The target is a DUF2750 domain-containing protein from Acinetobacter.

Target sequence: MFKVLKNIFRKKENNIEIKEAKIIRFEFDNERMIAEYDKIDTRKIYYRDIKSVFIIFYDDYLPIPLWNFVSNESYISISNDYAIDIQSLIEILSNQLEGFDEHSHQEIIKAMGATSGFFHIWMKN

Starting nanobody, numbered sequentially: QLQLVESGGGLVQAGGSMRLSCAASRNIKDDVVGWHRQAPGKQRELVAKIGLYFIAYADSVKGRFTISRDNTKNTVYLQMNSLKVEDTAVYYCAARDAEEERYYWGQGTQVTVSS

A model of the two together, with the target as the first chain:
Amino acid sequence: MFKVLKNIFRKKENNIEIKEAKIIRFEFDNERMIAEYDKIDTRKIYYRDIKSVFIIFYDDYLPIPLWNFVSNESYISISNDYAIDIQSLIEILSNQLEGFDEHSHQEIIKAMGATSGFFHIWMKN
Amino acid sequence: QLQLVESGGGLVQAGGSMRLSCAASRNIKDDVVGWHRQAPGKQRELVAKIGLYFIAYADSVKGRFTISRDNTKNTVYLQMNSLKVEDTAVYYCAARDAEEERYYWGQGTQVTVSS
Repeated sequence: MFKVLKNIFRKKENNIEIKEAKIIRFEFDNERMIAEYDKIDTRKIYYRDIKSVFIIFYDDYLPIPLWNFVSNESYISISNDYAIDIQSLIEILSNQLEGFDEHSHQEIIKAMGATSGFFHIWMKN
Repeated sequence: QLQLVESGGGLVQAGGSMRLSCAASRNIKDDVVGWHRQAPGKQRELVAKIGLYFIAYADSVKGRFTISRDNTKNTVYLQMNSLKVEDTAVYYCAARDAEEERYYWGQGTQVTVSS
């Protein structure tokens, strides 16, 4: 069963504090990933449409790696936590994203051993 | 509620080793757990963290300190080798509850490294 996840975040806008949206569900197969942030915010990205993949960290006492998958029209961000089979996801990305290679894997390893930073995993050319 | 109790601190000579323990009042296999330290007059800083799929260290302790977890004992360890005088601090165990995203802290244990 998937846990309700913290939203990626929302910026302050016009003196109104923007709250982070929580991810409720994350699913993926050999063609696409789907993230449900609430009952009305569901995002789907096909691997062929992904332009970039990167990992960042929120400023926190115990920061967790946050994966970001970006297309022209959407993005999906997920926390690297127990509810996600991250090994299977990495395997799919390596098969589906042209140019996802040993450099991409080394950046993932660096990010998993980090407490902060921005790690460019892969970018479409 | 989650309670964390640190133990294992004390006095050690530079170059020596020490292991800290953080005993939790419940199972913590799904939580992110870490060690922080605070030297006199300094801000508390992250030393090491452990989660289900990641382990990370502050640059100042990489290669010298090792964090590990024994889920059967609800305990997280910090093995500290090649200790330096600048490692002198109060060491705190912290856990982030996976469900609530709230932090729980232990009372701390003093580590003093003499030259």

All structures and outcomes here are computed, and none has been checked by experiment.

## Trial 1: Position 101

What does reversing a charge in the binder's CDR3, with p.Glu101Arg, do?

Result: Predicted binding is improved. Glu101 has no stable partner, whereas Arg101 forms a salt bridge with target Glu20, so complementary charge probably explains the gain. This design becomes the parent, on which the next replacement is made.

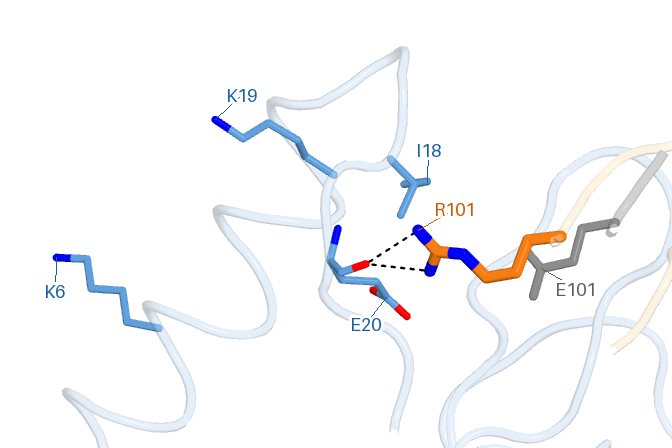
The replacement p.Glu101Arg, with the old side chain gray, the new one orange, and target residues including Lys19 and Glu20 blue. These views use one predicted model apiece and draw its polar contacts as dashes; some don't hold up in repeat predictions, and the text doesn't count them.

## Trial 2: Positions 53 and 54

Can aliphatic side chains stand in for two CDR2 rings, through p.Tyr53Val and p.Phe54Leu?

Result: The pair is strongly disfavored by the calculation. In the parent, Tyr53 lies against target Ile86, and Phe54 against target Ile64, Pro65, Asn80 and Met112. The variant cannot be placed reliably, perhaps because smaller side chains underfill this largely hydrophobic surface.

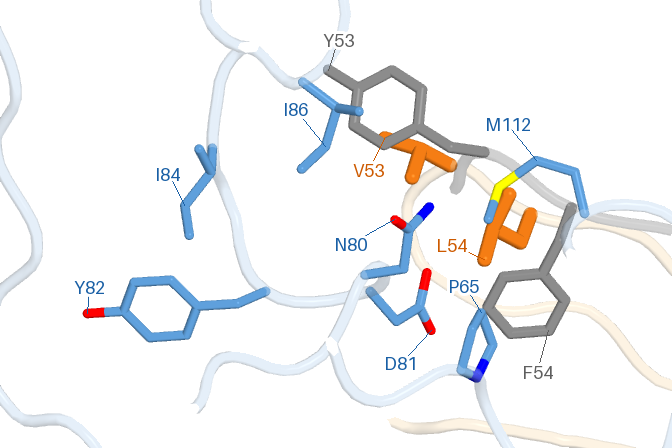
Binder p.Tyr53Val and p.Phe54Leu beside target Pro65, Ile86 and Met112.

## Trial 3: Positions 30 and 52

What follows from p.Asp30Asn in CDR1 with p.Leu52Val in CDR2?

Result: They are expected to enhance affinity, and both are kept. Asp30 only grazes target Asp81 and Ala83, and Leu52 rests on Ala83. Their successors both meet target Tyr82, as binder Tyr53, Ala98 and Glu99 now do. Removing a charge and trimming bulk may together let the loops gather around that ring.

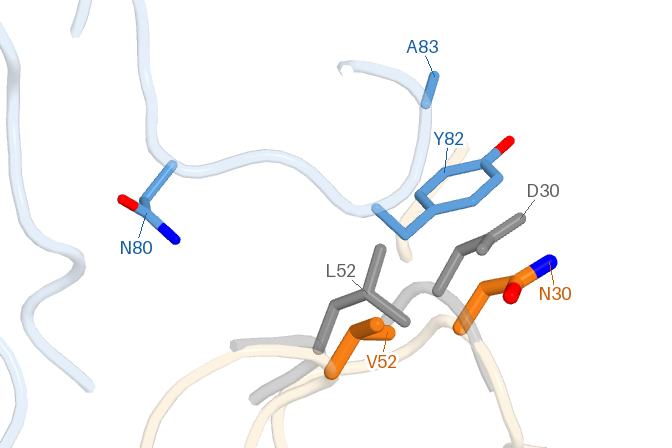
Binder p.Asp30Asn and p.Leu52Val with target Asn80, Tyr82 and Ala83.

## Trial 4: Positions 30 and 101

How does the new parent respond to p.Asn30Trp and p.Arg101Asn?

Result: Predicted binding is reduced. Trp30 still touches target Tyr82, but binder Tyr53 and Glu99 let go of it. Arg101, which in this parent reaches target Lys22 and pairs with Asp81, gives way to a short, uncharged residue with no lasting contact. Either loss could matter, and the parent stays.

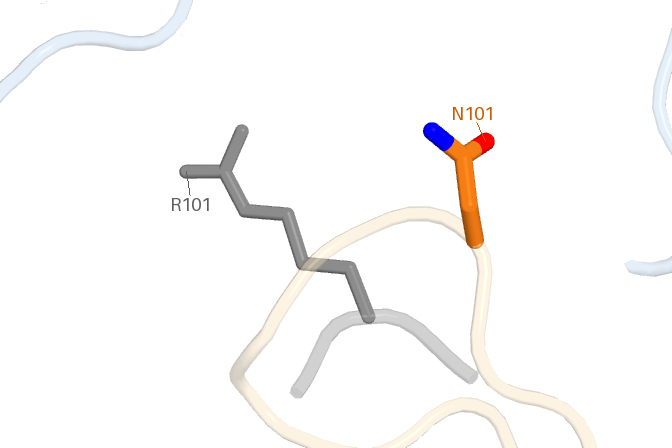
Binder p.Arg101Asn, with the old binder overlaid on the new pose and no target residue near enough to draw.

## Trial 5: Positions 30 and 53

What if p.Asn30Ser accompanies p.Tyr53Arg?

Result: The variant is predicted to bind much more weakly. Ser30 loses target Tyr82. Tyr53 lies against target Asp81, Tyr82 and Ile86 and hydrogen-bonds to the Ile84 backbone, whereas Arg53 merely brushes the surface. A flexible, charged chain may substitute poorly for a ring here.

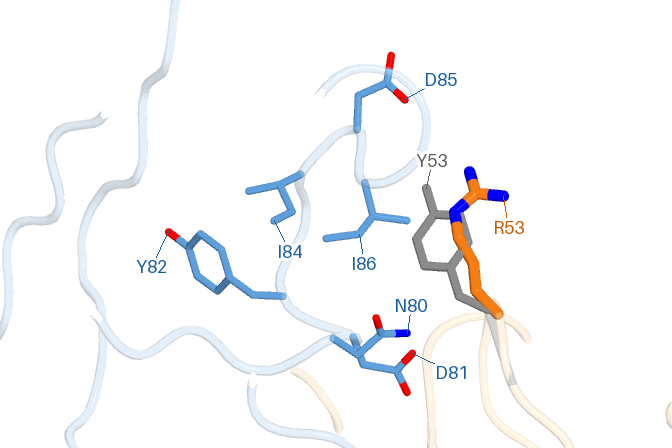
Binder p.Tyr53Arg near target Asp81, Tyr82, Ile84 and Ile86.

## Trial 6: Position 54

What happens when p.Phe54Gly removes one CDR2 side chain?

Result: This is predicted to be highly deleterious. Without the ring that covers target Ile64, Pro65 and Met112, no dependable complex emerges. This single replacement points to Phe54 as a hydrophobic anchor, although glycine may also loosen the loop.

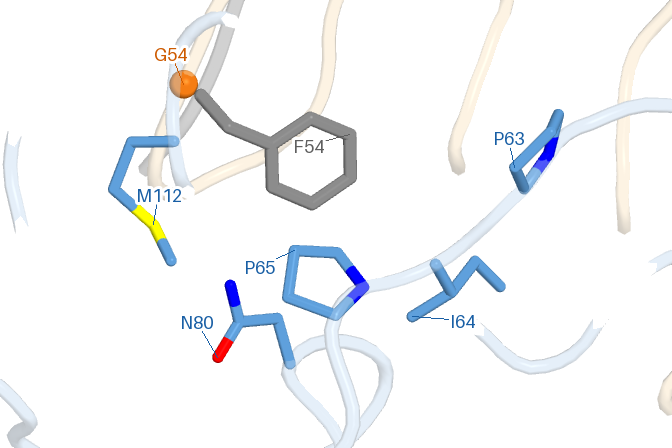
Binder p.Phe54Gly facing target Ile64, Pro65 and Met112.

## Trial 7: Positions 30 and 96

How do two serines fare, p.Asn30Ser in CDR1 and p.Arg96Ser in CDR3?

Result: Predicted binding is sharply reduced. The parent's Asn30 touches target Tyr82, while Arg96 pairs with target Glu20 and leans on Ile64. Serine is probably too short for these roles, but the variant's position is uncertain and the two effects cannot be separated.

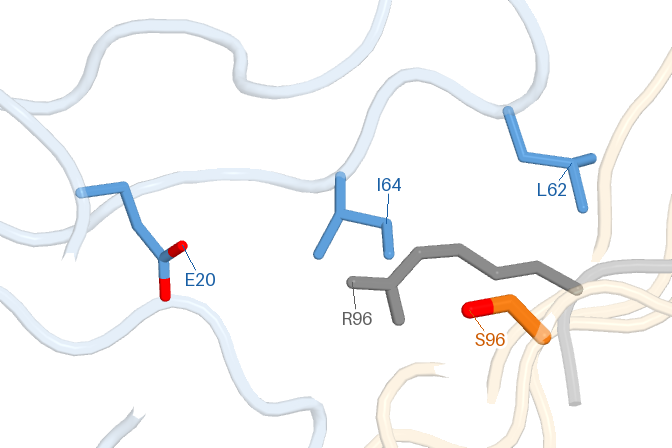
Binder p.Arg96Ser with target Glu20, Leu62 and Ile64.

## Trial 8: Positions 49 and 94

What about p.Lys49Val in CDR2 with p.Ala94Trp in CDR3?

Result: The calculation strongly disfavors them and finds no convincing arrangement. Valine cannot reproduce the side-chain hydrogen bonds from Lys49 to the target backbone at Pro63 and Ala114. Tryptophan may also crowd target Leu62, which Ala94 only skims.

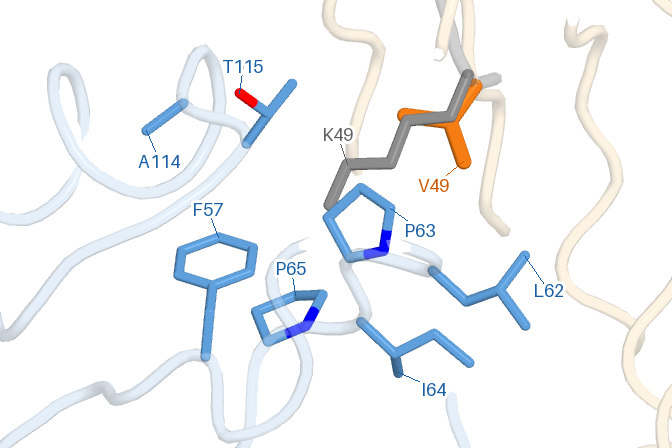
Binder p.Lys49Val near target Pro63, Ala114 and Thr115.

## Trial 9: Positions 53 and 103

What comes of exchanging two tyrosines, through p.Tyr53Trp in CDR2 and p.Tyr103Asp in CDR3?

Result: The combination is expected to reduce affinity and is dropped. Trp53 keeps target Ile84 and Ile86 and adds a hydrogen bond to the Asp81 backbone. Asp103, however, loses the tyrosine's hold on target Asp60, Tyr61 and Leu62. That loss seems the likelier cause, even though binder Arg96 picks up Asp60.

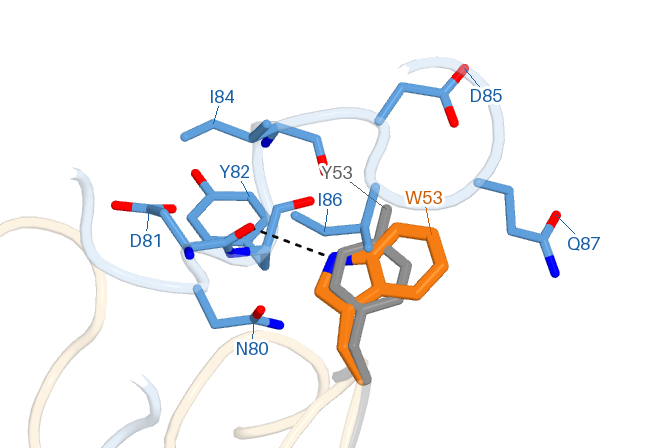
Binder p.Tyr53Trp beside target Asp81, Ile84, Ile86 and Gln87.

## Trial 10: Position 98

Does adding a hydroxyl to CDR3 with p.Ala98Ser matter?

Result: It is predicted to be neutral. Both small side chains sit against target Tyr82, and the hydroxyl finds no new partner. The parent keeps alanine.

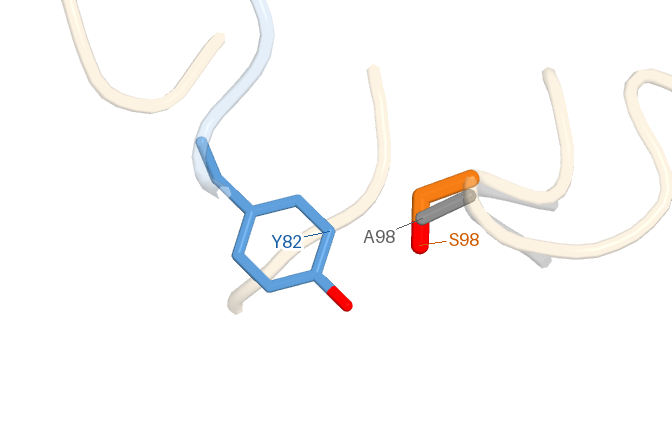
Binder p.Ala98Ser next to target Tyr82.

## Trial 11: Position 32

How is a larger hydrophobic residue in CDR1, p.Val32Phe, received?

Result: Much weaker binding is predicted. Val32 nestles against target Leu62 and Ile64, while Phe32 trades Leu62 for Asn80. Binder His36 and Tyr53 also stop packing against target Tyr61 and Tyr82, respectively, suggesting that the extra bulk shifts the interface.

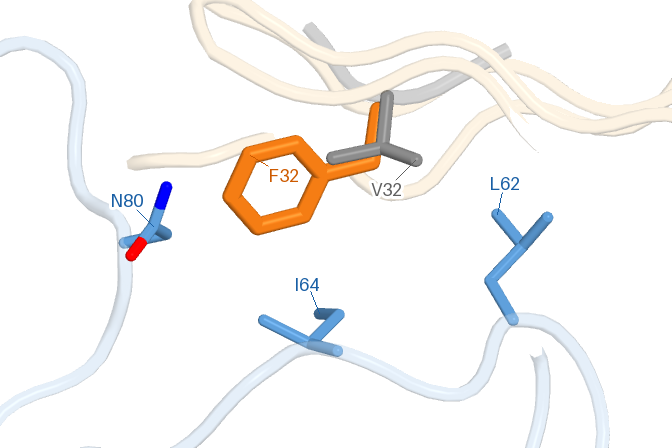
Binder p.Val32Phe among target Leu62, Ile64 and Asn80.

## Trial 12: Positions 34 and 103

What do p.Gly34Gln in CDR1 and p.Tyr103Phe in CDR3 do together?

Result: They are predicted to be severely deleterious, leaving no trustworthy model of the complex. Phenylalanine lacks the hydroxyl for bonding to target Asp60, and glutamine may not fit where Gly34 lies close to target Leu62. Either could be responsible.

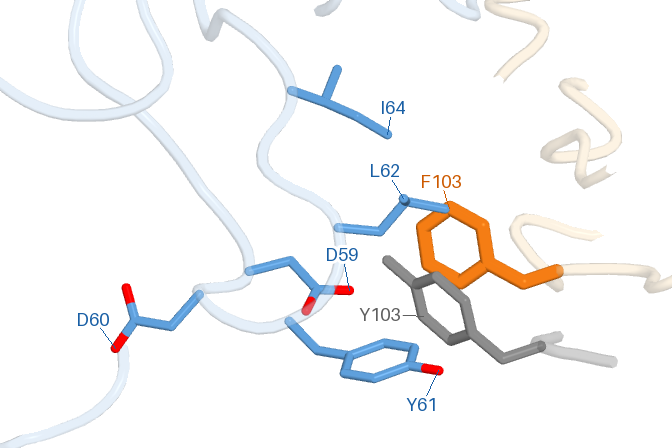
Binder p.Tyr103Phe with target Asp60, Tyr61 and Leu62.

## Trial 13: Positions 33 and 53

What if p.Tyr53Trp returns, this time with p.Val33Met in CDR1?

Result: The design is predicted to bind more tightly and becomes the parent. Residue 33 hardly reaches target Leu62 in either form. Trp53 gives up target Tyr82 but retains Ile84 and Ile86, adding Asn80, Asp85 and a hydrogen bond to the Asp81 backbone. The broader ring plausibly drives the gain, though Met33 may contribute.

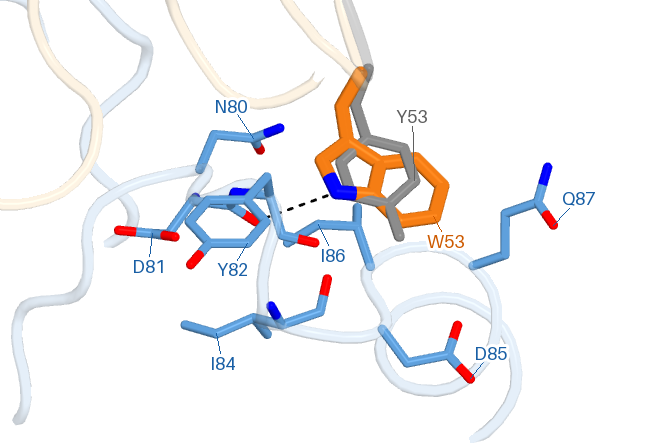
Binder p.Tyr53Trp alongside target Asn80, Asp81, Ile84, Asp85 and Ile86.

## Trial 14: Positions 32 and 54

How does enlarging one side chain and shrinking another, with p.Val32Ile and p.Phe54Val, turn out?

Result: Predicted binding is greatly reduced. Ile32 preserves the contacts with target Leu62 and Ile64. Val54 keeps target Pro65 and Met112 but misses Ile64, suggesting that valine is too small to span the patch.

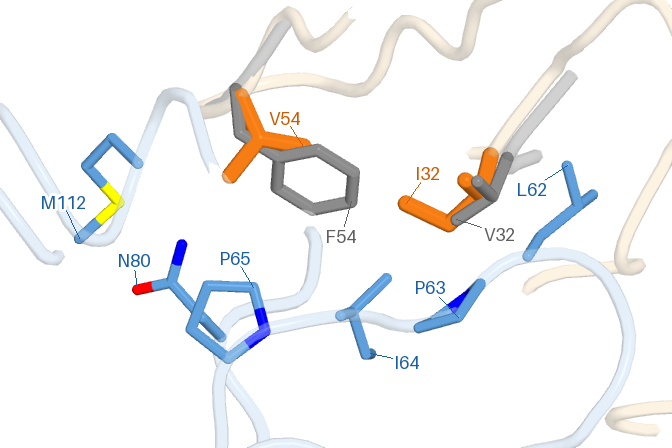
Binder p.Val32Ile and p.Phe54Val with target Leu62, Ile64, Pro65 and Met112.

## Trial 15: Position 100

What is the effect of removing a CDR3 charge with p.Glu100Thr?

Result: Predicted binding is essentially unchanged. Neither residue engages the target consistently, which probably explains the indifference. Glu100 stays.

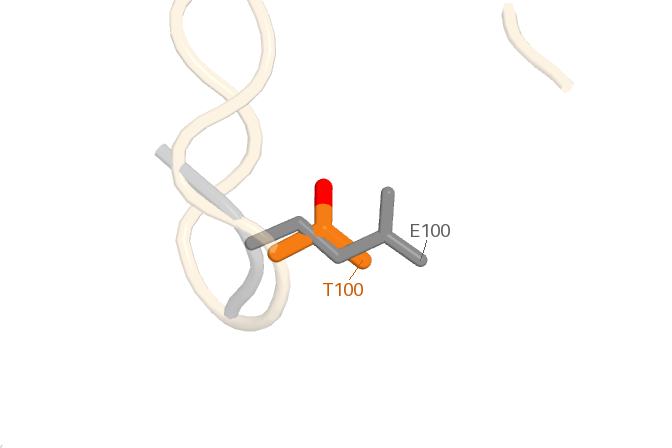
Binder p.Glu100Thr, with no target residue close enough to show.

## Trial 16: Positions 54 and 101

What if CDR2 loses a ring and CDR3 gains one, through p.Phe54Ser and p.Arg101Phe?

Result: The exchange is heavily disfavored by the calculation. Ser54 hydrogen-bonds to target Asp81 but abandons Ile64 and Pro65. Phe101 touches target Glu20, Lys22 and Tyr82 but cannot keep the Glu20 salt bridge. The new contacts apparently fail to repay those losses.

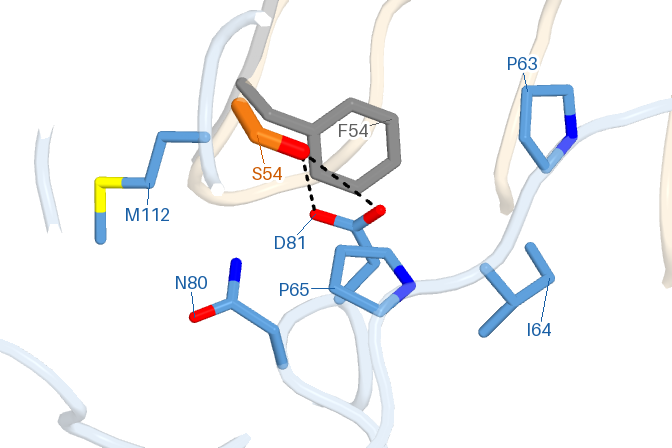
Binder p.Phe54Ser near target Ile64, Pro65, Asp81 and Met112.

## What the predictions favor

The best design, from trial 13, carries p.Asp30Asn, p.Val33Met, p.Leu52Val, p.Tyr53Trp and p.Glu101Arg. Its predicted binding is much improved over the start, with moderate confidence in the modelled interface.

Final sequence: QLQLVESGGGLVQAGGSMRLSCAASRNIKNDVMGWHRQAPGKQRELVAKIGVWFIAYADSVKGRFTISRDNTKNTVYLQMNSLKVEDTAVYYCAARDAEERRYYWGQGTQVTVSS

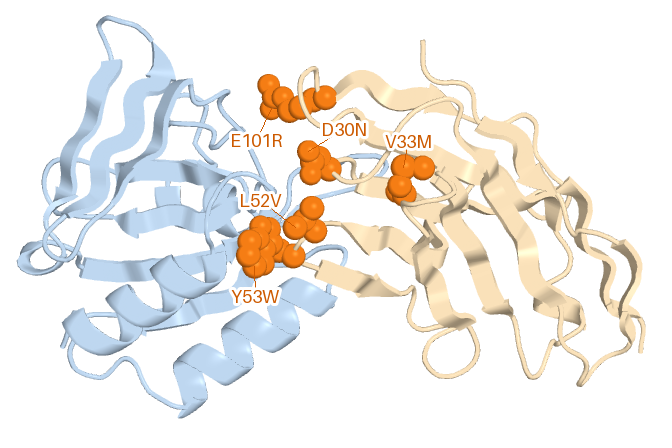
The final complex, with the target pale blue, the binder pale orange and side chains that differ from the start as orange spheres.

The predictions favor a closely fitted hydrophobic center, with binder Phe54 across target Ile64, Pro65 and Met112, and a compact Val32 against target Leu62 and Ile64. Aromatic residues that can also donate hydrogen bonds flank it: binder Trp53 along target Asn80 to Ile86, and binder Tyr103 at target Asp60 to Leu62. Binder Asn30, Val52, Ala98 and Glu99 surround target Tyr82, while framework His36 and Trp105 hold target Tyr61.

Long, basic side chains complete the favored binder, with Arg96 and Arg101 facing target Glu20, and Lys49 reaching the target backbone. The clearest things to avoid are losing the ring at binder position 54 and adding one at 32. Shortening residues 49, 96, 101 or 103, or enlarging 34 or 94, is also disfavored, though that evidence comes only from paired replacements.